# Designing a nanobody against a YhcG N-terminal domain protein

The nanobody covers a mostly helical surface, with adjoining loops, on a bacterial YhcG N-terminal domain-containing protein. Acidic and basic side chains share this surface with aliphatic and aromatic ones. All structures and outcomes here are computed rather than measured, reflecting how a predictive model judges each variant's interface.

Target sequence (possibly one domain of the protein): MQIQRQNLYTKVIELLNQARQNVTQTINNAMATAYFEIGRMIIEEEQQGKERAEYGKQILNELSERLVVELGKGFSKRNLEQMRQFYLTYSIAQTVSAQFKLTWSHYLKLMRIKDLNERNFYEIEALKNNWSLRELQRQYDSALYTRLTLSKNKKEILSRCM

Starting nanobody: DVQLVESGGGLVHPGGSLRLSCAASGRTSRTYMMGWFRQAPGKDREFVAAIWFSRDYTYYADSVQGRFTISRDNDKNSVYLQMNSLKPEDTAVYYCAAEEKRSSPVIGRVNYYWGRGTQVTVSS

Residues are numbered sequentially along each chain, not by an antibody scheme. Every substitution is in the binder and is made on the incumbent, the best design so far.

## Trial 1: p.Lys101Trp

The CDR3 substitution p.Lys101Trp is predicted to improve binding and is carried forward. The lysine rests against target Glu44, whereas the tryptophan finds no lasting partner. Binder Phe47 also loses contact with target Leu116, so the contacts do not explain the gain.

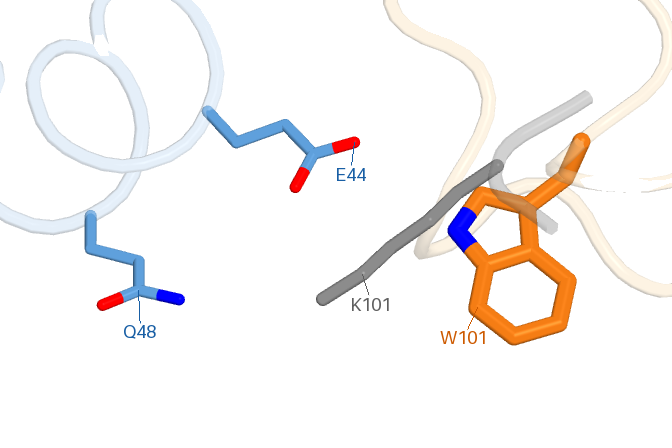
Binder p.Lys101Trp, with the old side chain in gray, the new one in orange, and target Glu44 and Gln48 in blue. Here and below, any dashes link polar atoms that lie close in one sampled model; a bond that most other predictions lack is treated as absent in the text.

## Trial 2: p.Tyr57Asp + p.Glu99Asp

With p.Tyr57Asp + p.Glu99Asp, the modelled interaction gets stronger, giving a new incumbent. In CDR2, Asp57 gives up the tyrosine's contacts with target Ile43 and Glu46, stays against Leu88 and forms a salt bridge with Arg84. In CDR3, Asp99 keeps a hydrogen bond to target Tyr87 and adds a salt bridge with Arg40.

The pose shifts, and binder Tyr32 now meets target Ile43 and Tyr87, while the backbone of binder Phe53 bonds to target Lys50. Better charge pairing may explain the gain, but neither substitution can be credited alone.

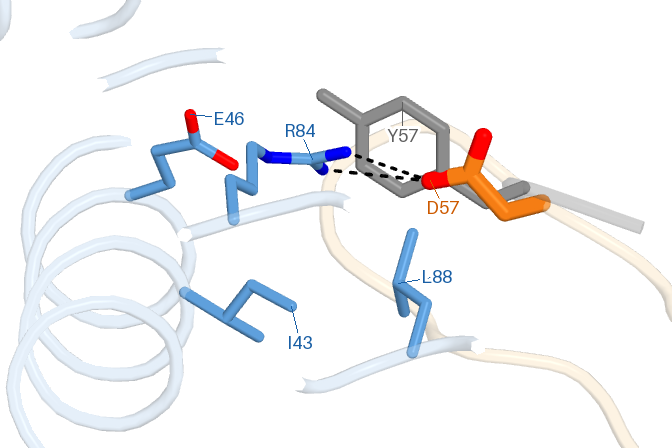
Binder p.Tyr57Asp with target Ile43, Glu46, Arg84 and Leu88.

## Trial 3: p.Arg55Gln + p.Trp101Lys

The variant p.Arg55Gln + p.Trp101Lys is a far poorer predicted binder and is dropped. Arg55 in CDR2 forms salt bridges with target Glu46 and Glu81 and lies against Arg84 despite their like charges. Neutral glutamine loses both bridges. Binder Lys101 keeps contact with target Glu44 and Gln48 but loses Gln47. The missing bridges are the likelier cause, though this pair cannot establish that.

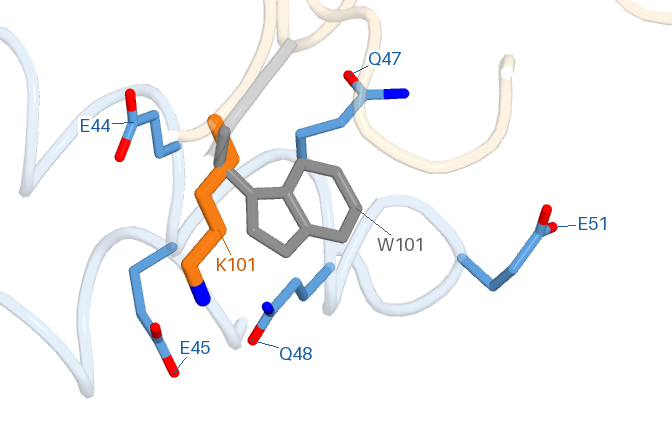
Binder p.Trp101Lys near target Glu44, Gln47 and Gln48.

## Trial 4: p.Arg55Asn

On its own, p.Arg55Asn ranks far worse, and the incumbent stays. The nanobody can no longer be placed reliably on the target. This isolates binder position 55, where asparagine presumably lacks both the charge and the reach to join target Glu46 and Glu81.

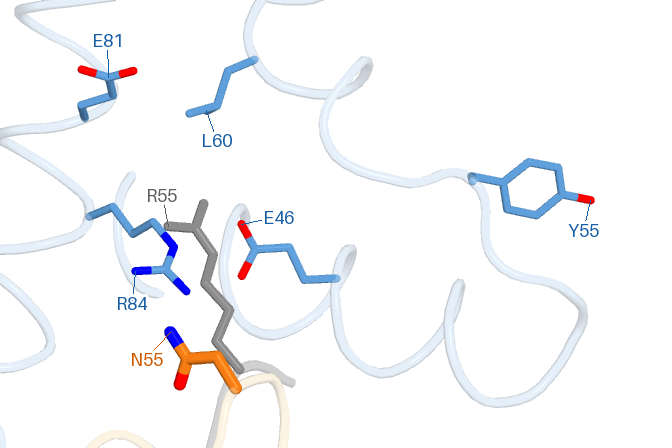
Binder p.Arg55Asn among target Glu46, Glu81 and Arg84.

## Trial 5: p.Tyr59Phe + p.Gly108Ala + p.Tyr112Phe

Together, p.Tyr59Phe + p.Gly108Ala + p.Tyr112Phe are predicted to impair binding severely and are discarded. Phe59 in CDR2 still sits on target Leu88 and Ile92 but has no hydroxyl to bond with Gln85. Phe112 in CDR3 likewise loses the hydrogen bond to the backbone of target Ser91.

Backbone hydrogen bonds from binder positions 108 and 109 to target Glu37 and Arg40 also disappear, perhaps because alanine restricts the loop. Any of these losses could contribute.

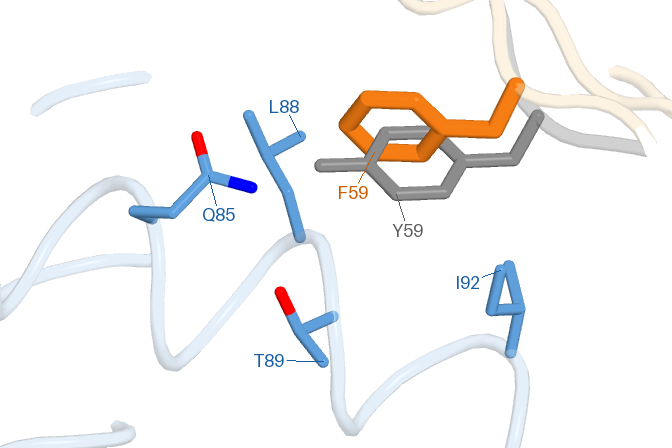
Binder p.Tyr59Phe beside target Gln85, Leu88 and Ile92.

## Trial 6: p.Arg109Ser

Predicted binding is essentially unchanged by p.Arg109Ser, which is not adopted. This CDR3 position bonds to target Arg40 through its backbone, which serine does too, so the long charged side chain appears dispensable. Binder Asp62, in the framework, loses contacts with target Leu116 and Asn117 at no evident net cost.

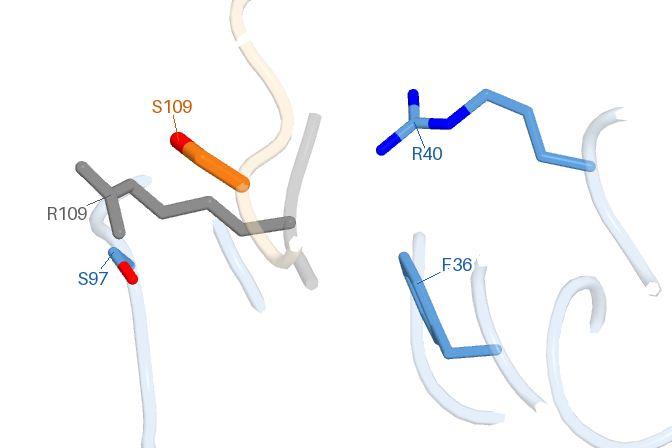
Binder p.Arg109Ser with target Phe36, Arg40 and Ser97.

## Trial 7: p.Trp52Leu + p.Val110Tyr

After p.Trp52Leu + p.Val110Tyr, the modelled interaction gets much weaker, and the incumbent stands. Trp52 in CDR2 spans target Tyr87, Leu88 and Ile92, while Val110 in CDR3 fits against target Ser91. The variant has no dependable binding geometry. Leucine may underfill the hydrophobic patch, tyrosine may crowd the valine's space, or both.

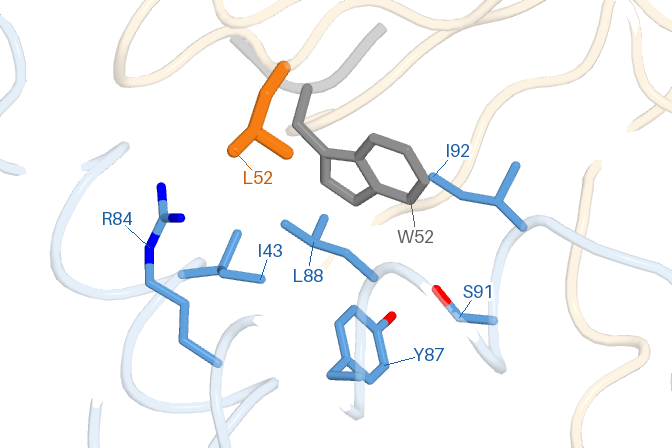
Binder p.Trp52Leu with target Tyr87, Leu88 and Ile92.

## Trial 8: p.Tyr32Ser + p.Arg55Gly

The pair p.Tyr32Ser + p.Arg55Gly ranks far worse and is set aside. Tyr32 in CDR1 nestles among target Ile43, Glu44, Gln47 and Tyr87, hydrogen bonding to Glu44 and Tyr87. Serine could hardly cover that area, and the variant's placement is uncertain. However, losing binder Arg55 may suffice to explain the result, so the tyrosine's share is unknown.

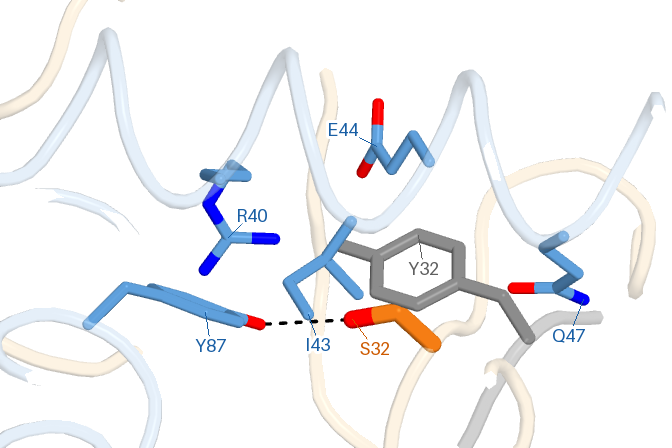
Binder p.Tyr32Ser among target Ile43, Glu44, Gln47 and Tyr87.

## Trial 9: p.Arg55Lys + p.Val106Met

Combining p.Arg55Lys + p.Val106Met yields a much poorer predicted binder, and neither is kept. No convincing complex emerges. Lysine retains the positive charge but lacks arginine's broad guanidinium group, which may be needed to engage two target glutamates at once. Methionine could also disturb CDR3, where Val106 touches target Glu37.

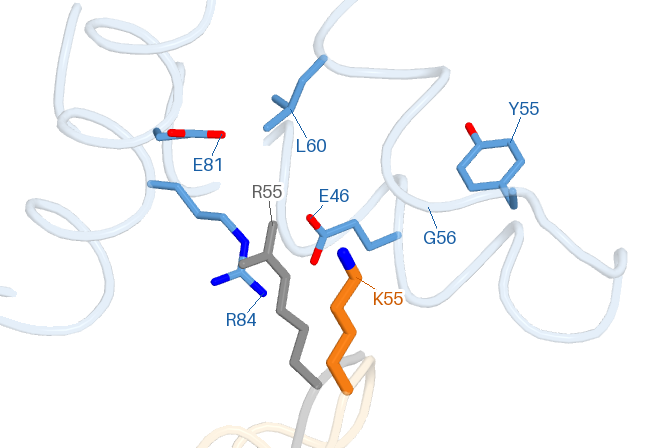
Binder p.Arg55Lys near target Glu46, Glu81 and Arg84.

## Trial 10: p.Tyr59Leu + p.Val110Pro

The substitutions p.Tyr59Leu + p.Val110Pro are predicted to impair binding and are dropped. Binder Leu59 reaches target Ile92 but loses Leu88 and the Gln85 hydrogen bond. Binder Pro110 only grazes target Ser91. Other CDR3 hydrogen bonds, to target Glu37, Arg40 and Tyr87, vanish as well, suggesting that proline's rigid ring may distort the loop.

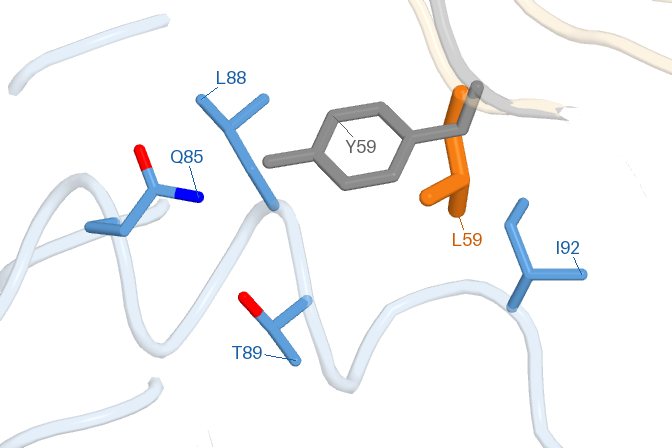
Binder p.Tyr59Leu beside target Gln85, Leu88 and Ile92.

## Trial 11: p.Asp57Tyr + p.Asp99Glu + p.Glu100Ile

With p.Asp57Tyr + p.Asp99Glu + p.Glu100Ile, the design ranks far worse, leaving the incumbent in place. Reversing trial 2 removes the salt bridges to target Arg84 and Arg40, although binder Tyr57 touches more of the target and hydrogen bonds to its Glu46 and Arg84. Charge pairing may therefore matter more here than added bulk. Binder position 100 has no stable contact in either form, but an indirect effect remains possible.

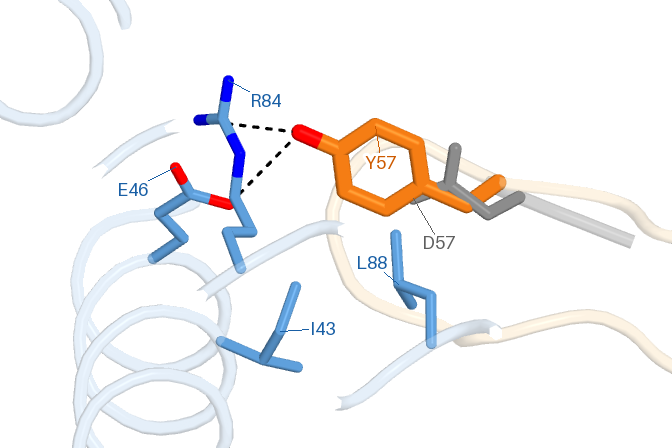
Binder p.Asp57Tyr with target Ile43, Glu46, Arg84 and Leu88.

## Trial 12: p.Arg55Gly + p.Ile107Phe

Introducing p.Arg55Gly + p.Ile107Phe makes the modelled interaction far weaker, and both are discarded. The variant's position on the target is unresolved. Glycine removes the side chain that bridges target Glu46 and Glu81, probably the main loss. That obscures any effect of phenylalanine in CDR3, where the Ile107 backbone bonds to target Glu37.

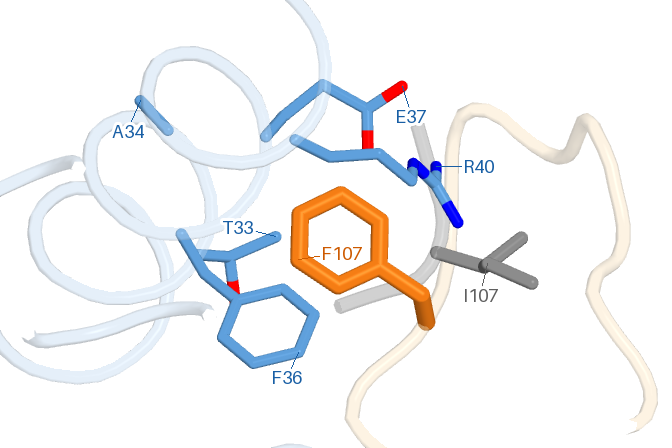
Binder p.Ile107Phe near target Thr33, Phe36, Glu37 and Arg40.

## Trial 13: p.Ser29Gly + p.Thr58Ile

The variant p.Ser29Gly + p.Thr58Ile is a better predicted binder and becomes the incumbent. Ser29 in CDR1 merely brushes target Glu51, and glycine makes no persistent contact. Neither threonine nor isoleucine at CDR2 position 58 steadily engages the target. The contacts leave this improvement unexplained.

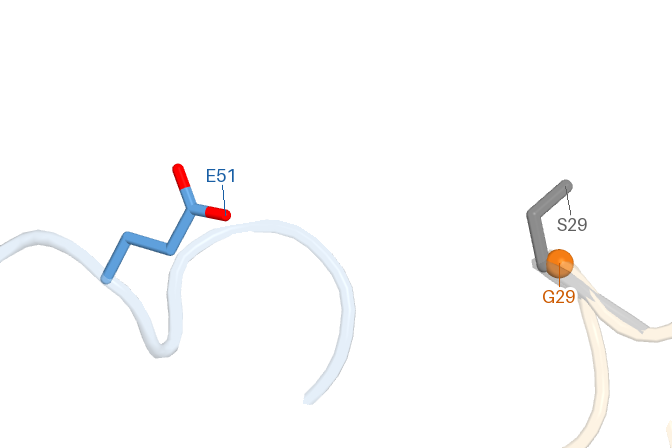
Binder p.Ser29Gly with target Glu51.

## Trial 14: p.Phe53Met + p.Arg109Gln + p.Tyr112Leu

The set p.Phe53Met + p.Arg109Gln + p.Tyr112Leu is predicted to impair binding greatly and is not kept. In the incumbent, the backbones of binder Phe53 and Arg109 bond to target Lys50 and Arg40 respectively, and binder Tyr112 bonds to target Ser91. The variant offers no trustworthy arrangement to compare. Since position 109 tolerates serine, suspicion falls more on the two lost aromatic side chains.

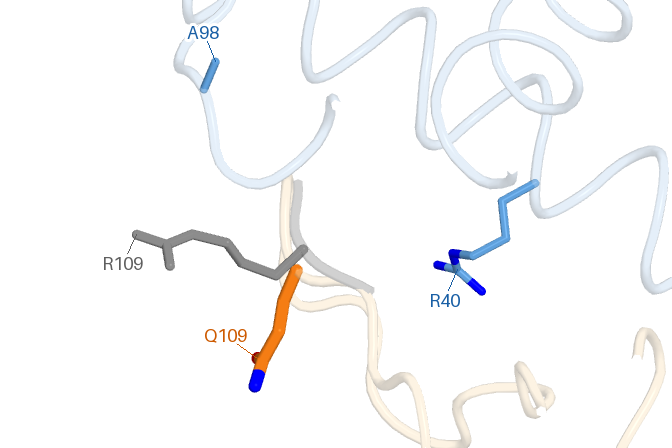
Binder p.Arg109Gln beside target Arg40 and Ala98.

## Trial 15: p.Trp101Lys + p.Ile107Leu + p.Arg109Ser

With p.Trp101Lys + p.Ile107Leu + p.Arg109Ser, the design ranks better, and all three are carried forward. These CDR3 positions keep their respective contacts with target Glu44, Glu37 and Arg40. Binder Gly108 gains a backbone-to-backbone hydrogen bond with target Ala98, while binder Asp99 loses its bond to target Tyr87.

The loop may settle more favorably, though no single substitution can take the credit. The return of Lys101 suggests that tryptophan's earlier advantage depends on context.

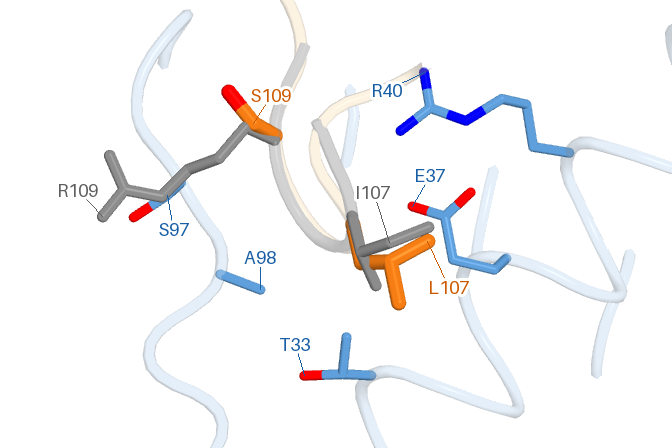
Binder p.Ile107Leu + p.Arg109Ser with target Glu37, Arg40 and Ala98.

## Trial 16: p.Thr31Ile + p.Arg55Gly + p.Ser109Arg

The combination p.Thr31Ile + p.Arg55Gly + p.Ser109Arg is a far poorer predicted binder, so the incumbent remains. The complex cannot be modelled with confidence. Thr31 in CDR1 only skims target Gln47, and earlier incumbents accommodate arginine at binder position 109. Losing the salt bridges of binder Arg55 is again the most plausible cause.

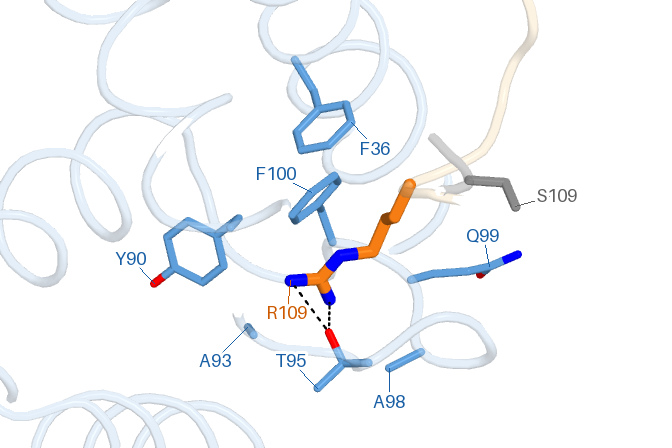
Binder p.Ser109Arg near target Phe36, Tyr90, Ala98 and Phe100.

## The best design

The trial 15 design is the best overall and ranks far better than the start. It carries p.Ser29Gly + p.Tyr57Asp + p.Thr58Ile + p.Glu99Asp + p.Ile107Leu + p.Arg109Ser, and its interface is predicted with confidence.

Final nanobody: DVQLVESGGGLVHPGGSLRLSCAASGRTGRTYMMGWFRQAPGKDREFVAAIWFSRDDIYYADSVQGRFTISRDNDKNSVYLQMNSLKPEDTAVYYCAADEKRSSPVLGSVNYYWGRGTQVTVSS

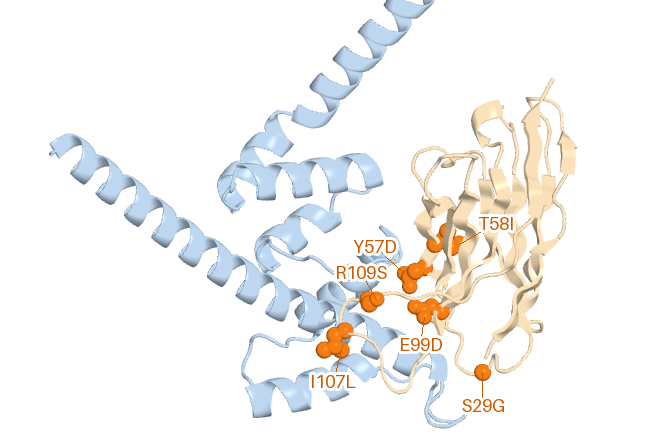
The final complex, with the target in pale blue, the binder in pale orange and side chains that differ from the start as orange spheres.

## What this target wants from a binder

The predictions most clearly favor arginine at binder position 55, bridging target Glu46 and Glu81. They also favor aspartates at binder positions 57 and 99, tested together, facing target Arg84 and Arg40.

Aromatic side chains supply much of the modelled packing. Binder Trp52 and Tyr59 cover target Leu88 and Ile92, and binder Tyr32 lies against target Ile43, Glu44 and Gln47. Tyrosines at binder positions 32, 59 and 112 also provide hydrogen bonds, although none of these aromatics is tested alone. CDR3 holds target Glu37, Arg40 and Ala98 largely through its backbone, with Leu107, Gly108, Ser109 and Val110 as the binder's favored stretch.

The predictions argue against any tested replacement of binder Arg55, including the lysine variant. They also disfavor combinations that strip the interface aromatics of rings or hydroxyls, or that put a bulky or rigid residue at binder position 110.